# Side-chain substitutions in a minibinder against a Nif11 domain-containing protein

The target was a Nif11 domain-containing protein from Planctomycetaceae.

Target sequence: MSNGEAAAQEEMVQALYAFGAEKMRDGASSQQVQAALMEEGVDQETSEMIVSQLSEARDSQQKEAAQKNMMFGALWCIGGMERG

Starting minibinder: SSLLDYFIEVGRRIVELYAAEGRLRIVEIVKRVIESIDSGRYAEALDELEAQARREGAEAAVMWAQMMRNRLRARQ

Co-folded model of the target and the binder:
């Protein structure tokens, strides 16, 4: 496989990632994104891998935001008491 | 849509990579697909692109043709 073909294939992989990320941003579930990728001709294994990586990136962003909020809020918040 | 615009730019990058390798027939057809989007006369160019790309083993161009076909159909 030539260097140009490998680079072109990488551009297509990045396009698939961008496609899936936009679907998730628009509210699609992981299963819906996987199905959409397979409709575009991506095999099941690759579709699952892309969805897994996108889900991990989203979860990491949510985890980092929660950690920052807990640092500022929990240390100084009297209302950190339990709520029902 | 913004996703269609992004795929068009992917096609332009692929054209640059294929041109550097001397794959000028594929380059010509991809350009024709892009130029025909506004007129709606892209179906023959997409079929020609997929056939030529398969003949040359240019897998990225095959995938691009398939994705563009699906994106342009969804626009309708």
């Amino acid at each position: 496989m030539s260097n140009g073909e490998a680079a072109a294939q990488e551009e297509m992989v990045q396009a698939l990632y961008a496609f899936g990320a936009e679907k998730m941003r628009d509210g699609a579930s992981s299963q819906q994104v996987q199905a959409a990728l397979m409709e575009e001709g991506v095999d099941q294994e690759t579709s699952e891998m892309i969805v897994s990586q996108l889900s991990e990136a989203r979860d990491s962003q949510q985890k980092e935001a929660a950690q920052k909020n807990m640092m500022f809020g929990a240390l100084w918040c009297i209302g950190g008491m339990e709520r029902g | 849509s913004s996703l269609l615009d992004y795929f068009i730019e992917v096609g332009r990058r692929i054209v640059e990579l294929y041109a550097a390798e001397g794959r000028l027939r594929i380059v010509e057809i991809v350009k024709r697909v892009i130029e025909s989007i506004d007129s709606g006369r892209y179906a023959e160019a997409l079929d020609e692109l997929e056939a030529q790309a398969r003949r040359e083993g240019a897998e990225a161009a095959v995938m691009w043709a398939q994705m563009m076909r699906n994106r342009l159909r969804a626009r309708q």

Every structure and every verdict on binding here came from computation, not from measurement.

## Helical contacts with target Met12, Glu40 and the N-terminus

Round 1 tested W64V, which was predicted to make the binder far less potent than the reference, the best design so far and at this point the starting one. Trp64, in the binder's fourth helix, had packed against target Met12. With valine, no reliable bound structure emerged. A small branched side chain probably could not replace the broad ring resting on the methionine.

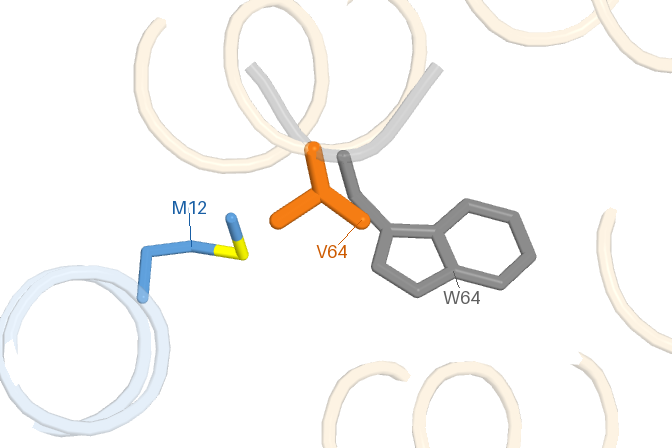
W64V near target Met12, with the variant overlaid on the earlier pose, the old side chain in gray, the new one in orange and the target residue in blue. The close-ups each come from a single predicted structure, whose polar contacts are dashed; some don't hold up in repeat predictions, and the text doesn't count them.

In round 2, the modelled interface after W64R was much less stable than that of the reference. Arginine is long but ends in a charge, and it too left the binding mode unresolved. Together, the two variants suggested that covering target Met12 took both bulk and a nonpolar surface.

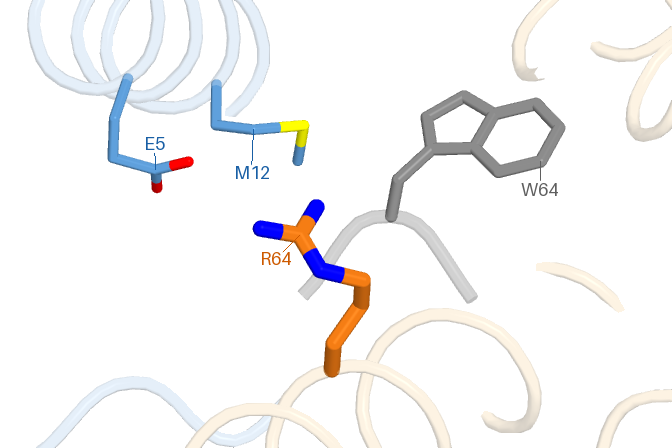
W64R with target Glu5 and Met12, the variant overlaid on the earlier pose.

Round 3 brought E21R, and predicted affinity fell. Glu21, in the binder's first helix, had hydrogen-bonded to target Ser2 and the backbone of target Gly4, while also packing against that glycine. The variant could not be placed with confidence. Glutamate accepts hydrogen bonds and suits the exposed amides at the start of a helix, whereas arginine is a donor, which may explain the loss.

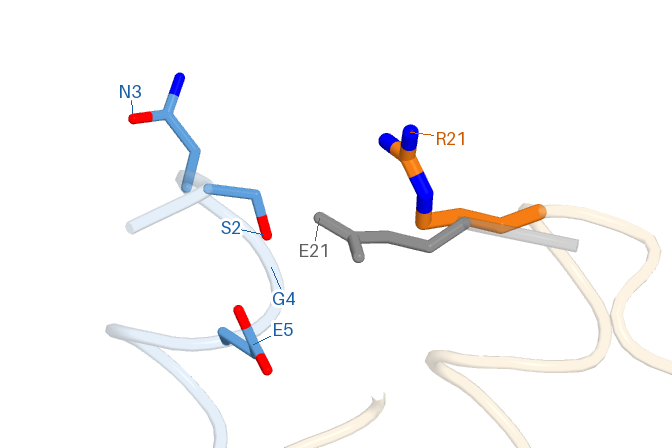
E21R beside target Ser2, Asn3, Gly4 and Glu5.

Swapping in R71W in round 4 gave a weaker predicted binder. Arg71, in the binder's fourth helix, had lain against target Phe19 and formed a salt bridge with target Glu40. Tryptophan could not keep that charge pairing, and its rigid ring may have fitted poorly, though the model offered no dependable pose to check.

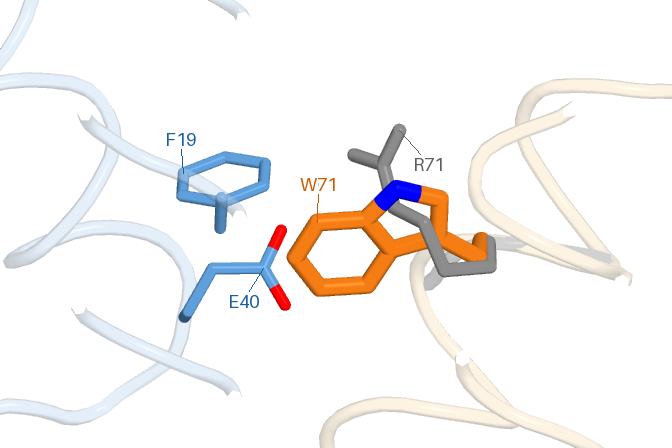
R71W with target Phe19 and Glu40, the variant overlaid on the earlier pose.

R71H, in round 5, was also expected to leave the binder less potent than the reference. Histidine is shorter than arginine and mostly neutral, and its complex was again uncertain. Neither ring seemed to suit the space by target Phe19 and Glu40 in this pose, so Arg71 stayed.

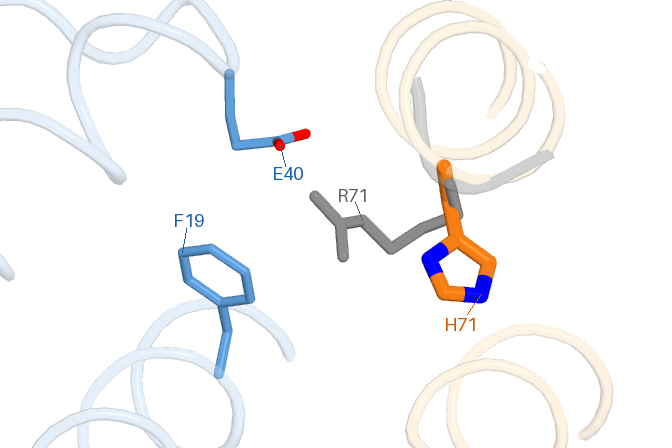
R71H with target Phe19 and Glu40, the variant overlaid on the earlier pose.

## Around target Glu40 and Glu5

Round 6 introduced N70E, after which the computed interface was more stable, and this variant became the reference. Asn70, in the binder's fourth helix, had packed on target Glu40 and hydrogen-bonded to it and to the backbone of target Glu39. Glu70 only grazed Glu40, and the binder shifted. Binder Leu3 gained packing against target Leu16 and Glu40, and the backbone of binder Ser1 bonded to target Glu22. Binder Tyr6 lost its packing on target Ala15, as did binder Tyr18 on target Glu5 and Ala8. The benefit probably came from the new seating rather than from a contact made by the glutamate.

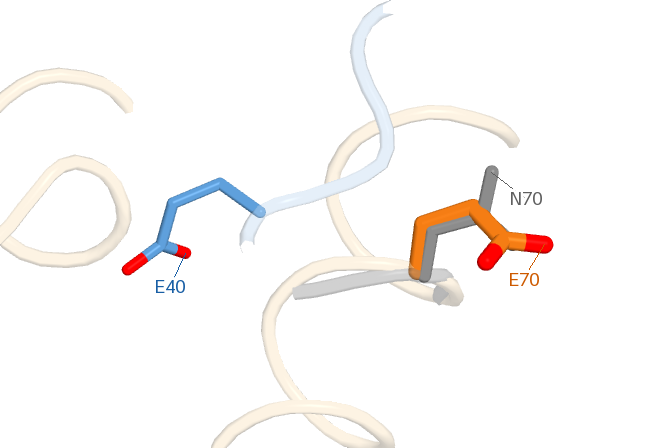
N70E near target Glu40, with the old binder overlaid on the new pose.

With A58D in round 7, predicted affinity improved, and the substitution joined N70E in the reference. Ala58, in a binder loop, had scarcely reached target Glu5. Asp58 packed against it, bringing two negative charges close together, which would normally be unfavorable. Nearby, binder Arg23 came to rest on Glu5, and binder Tyr18 traded its hydrogen bond to Glu5 for packing on it and on target Gly4. Binder Leu17 left target Ala8, and the backbone of binder Glu59 lost its bond to Glu5. The rearrangement may have outweighed the repulsion, but the contacts gave no clear explanation.

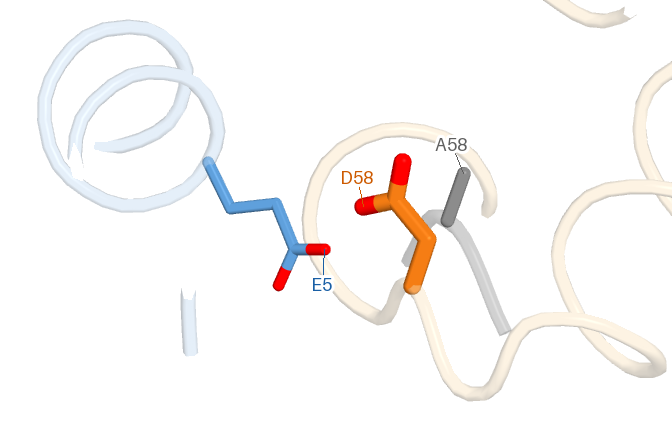
A58D next to target Glu5.

## The face of the binder's first helix

Round 8 swapped in Y18R, and the binder ended up far weaker in the prediction. The ring of binder Tyr18 had lain over target Gly4 and Glu5. Arginine might in principle have paired with Glu5, but no credible complex was obtained. The flat aromatic face was probably a better cover for the surface that glycine leaves open.

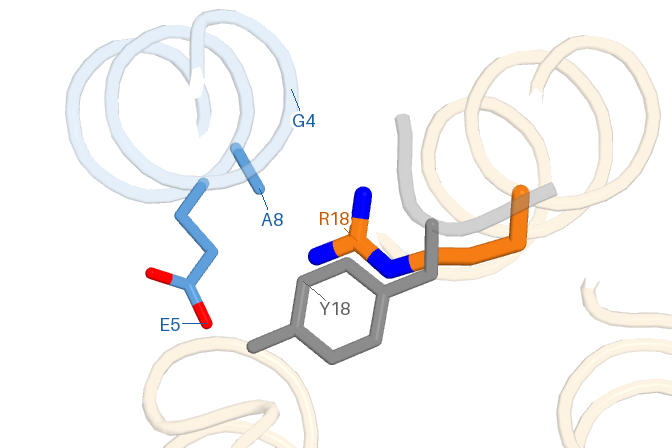
Y18R with target Gly4, Glu5 and Ala8.

In round 9, E21P was predicted to render the binder much less potent than the reference. Binder Glu21 had still been bonded to target Ser2 and the Gly4 backbone, and without it the docking became uncertain. Proline's side chain cannot accept those bonds and may also distort the helix. As with arginine earlier, losing the acceptor was a likely cause.

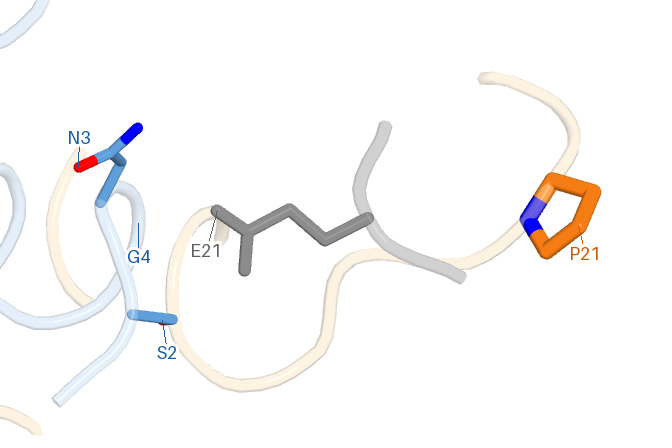
E21P with target Ser2, Asn3 and Gly4, the variant overlaid on the earlier pose.

After F7W in round 10, the modelled interface was about as stable as before. Binder Phe7 had packed on target Met12, Ala15 and Leu16, and tryptophan touched the same residues. This nonpolar patch apparently accommodated a larger ring without rewarding it, and the reference kept phenylalanine.

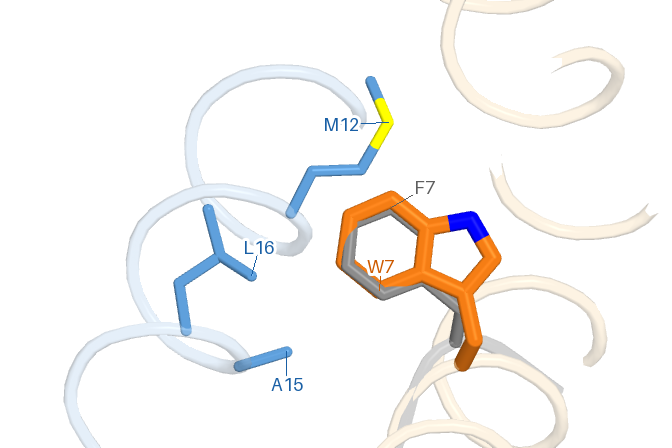
F7W against target Met12, Ala15 and Leu16.

## The binder's fourth helix beside target Glu40

Round 11 tested R71I, and predicted affinity rose greatly, making N70E/A58D/R71I the reference. By then, binder Arg71 no longer had its original salt bridge and only hydrogen-bonded to the backbone of target Glu40. Ile71 made little contact with that residue, but the backbone of binder Leu3 gained a hydrogen bond to it and binder Ala74 packed against it. A compact side chain may have let these neighbors settle around Glu40. Tryptophan and histidine had been tried before the pose shifted, when there was still a salt bridge to lose, so the difference could reflect context as well as shape.

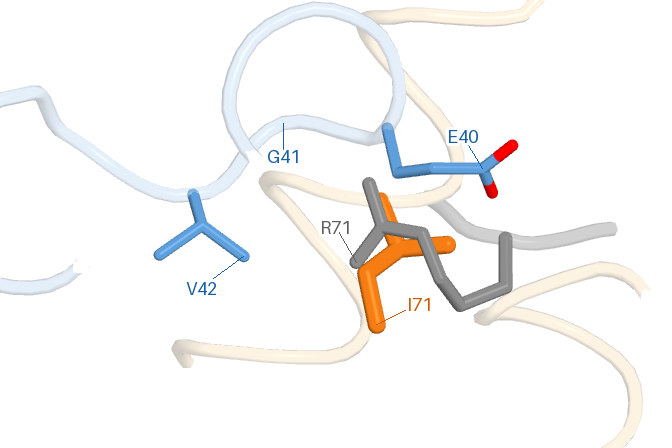
R71I near target Glu40, Gly41 and Val42.

Swapping in A74G in round 12 produced a weaker predicted binder, so alanine was retained. The methyl group of binder Ala74 had rested on target Glu40, whereas glycine held no lasting contact with the target. The backbone bond from binder Leu3 to Glu40 also disappeared. This supported the idea that the contacts gained in round 11 mattered, although glycine may also have loosened the helix.

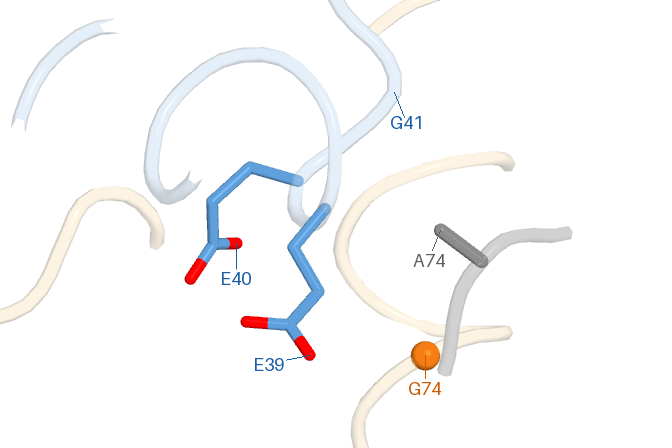
A74G near target Glu39, Glu40 and Gly41.

## The binder's N-terminus and first helix

S1R, in round 13, was expected to leave the binder about as potent as the reference and was not kept. Ser1, at the binder's tip, had only brushed target Phe19 and Glu22. Arg1 hydrogen-bonded to Glu22 through its backbone, but its charged side chain formed no salt bridge. A bond at a flexible terminus probably added little.

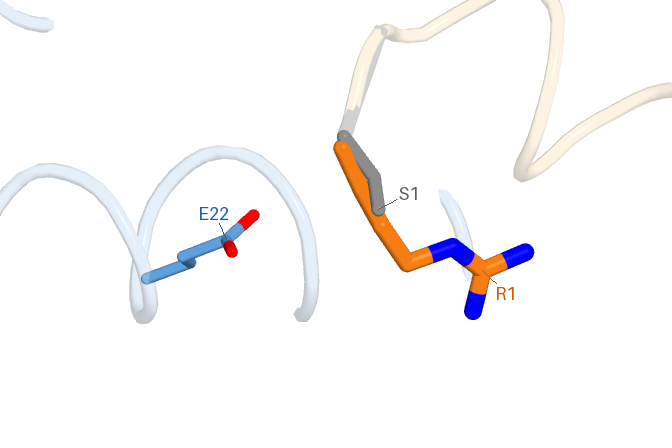
S1R near target Glu22.

In round 14, the computed stability of the interface after Y6L was roughly unchanged. Binder Tyr6 had packed on target Ala18 and Phe19 and hydrogen-bonded to target Glu22. Leucine preserved only the Phe19 contact, suggesting that nonpolar packing there was the useful part. Tyrosine remained in the reference.

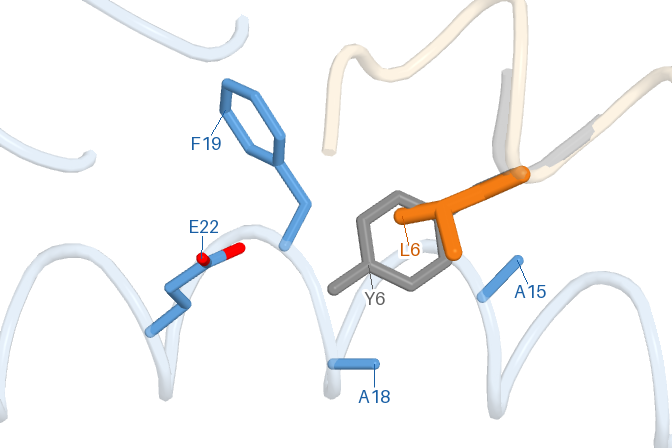
Y6L with target Ala15, Ala18, Phe19 and Glu22.

Round 15 brought L3S, and predicted affinity dropped steeply. Binder Leu3 had packed among target Leu16, Phe19 and Glu40, with its backbone bonded to Glu40. In a shifted pose, Ser3 instead touched target Ala18 and Phe19 and bonded to target Glu22 through both backbone and side chain. Binder Tyr6 moved from target Phe19 and Glu22 to target Gln14. Binder Met63 and Met67 gained target Val42 and Leu16, respectively, while binder Ala60 left target Glu5. The new contacts apparently could not make up for losing a hydrophobic anchor.

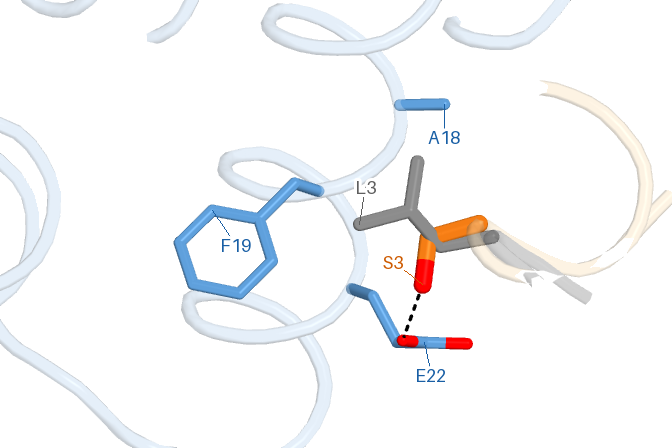
L3S with target Ala18, Phe19 and Glu22, the old binder overlaid on the new pose.

With L17M swapped in for round 16, the design was predicted to bind much like the reference, which stayed as it was. Binder Leu17 had packed on target Ala7, and the longer methionine also reached target Ala8. Either nonpolar side chain seemed adequate for this shallow surface.

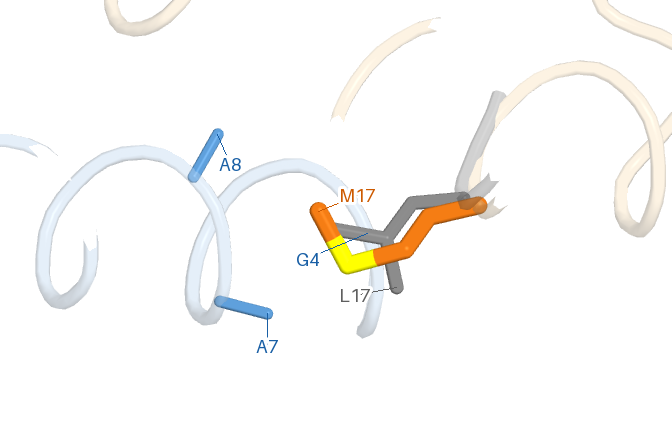
L17M with target Gly4, Ala7 and Ala8.

## What the target favors

The best design overall carried N70E/A58D/R71I. It was predicted to bind far better than the starting design, and its interface was modelled with confidence.

Final minibinder: SSLLDYFIEVGRRIVELYAAEGRLRIVEIVKRVIESIDSGRYAEALDELEAQARREGDEAAVMWAQMMREILRARQ

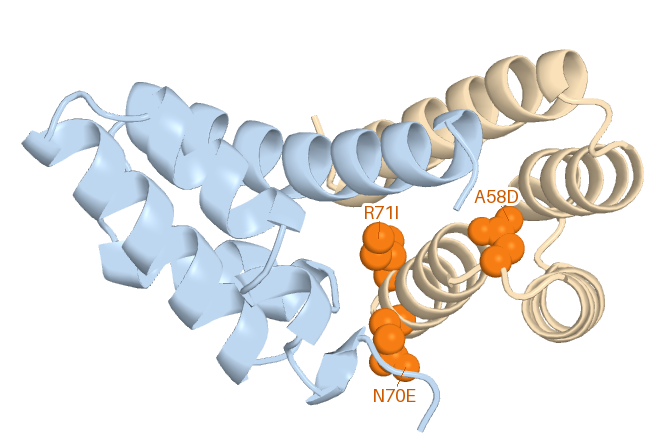
The whole final complex, with the target in pale blue, the binder in pale orange and the side chains that differ from the start as orange spheres.

The predictions favor nonpolar coverage of target Met12, Ala15, Leu16 and Phe19. On the binder, that means tryptophan at position 64, an aromatic ring at 7 and leucine at 3. Valine or arginine at 64 and serine at 3 are best avoided. Binder positions 6 and 17 tolerated other nonpolar side chains, and arginine at position 1 brought no clear gain.

At the target's N-terminus, the models favor binder Tyr18 over target Gly4 and Glu5, with binder Glu21 accepting hydrogen bonds from target Ser2 and the Gly4 backbone. They disfavor arginine at either position and proline at 21. Binder Asp58 was preferred to alanine despite its closeness to target Glu5, which formed a salt bridge with binder Arg23 in the final model.

Around target Glu40, the predictions favor Glu70 and Ile71 on the binder, in a pose that lets its Leu3 and Ala74 make the contacts. Glycine at 74 fared worse, as did rings at 71 in the starting pose. Although the target is acidic, no newly introduced arginine improved predicted binding, so close packing and well-placed hydrogen bonds appear to be better guides than added positive charge.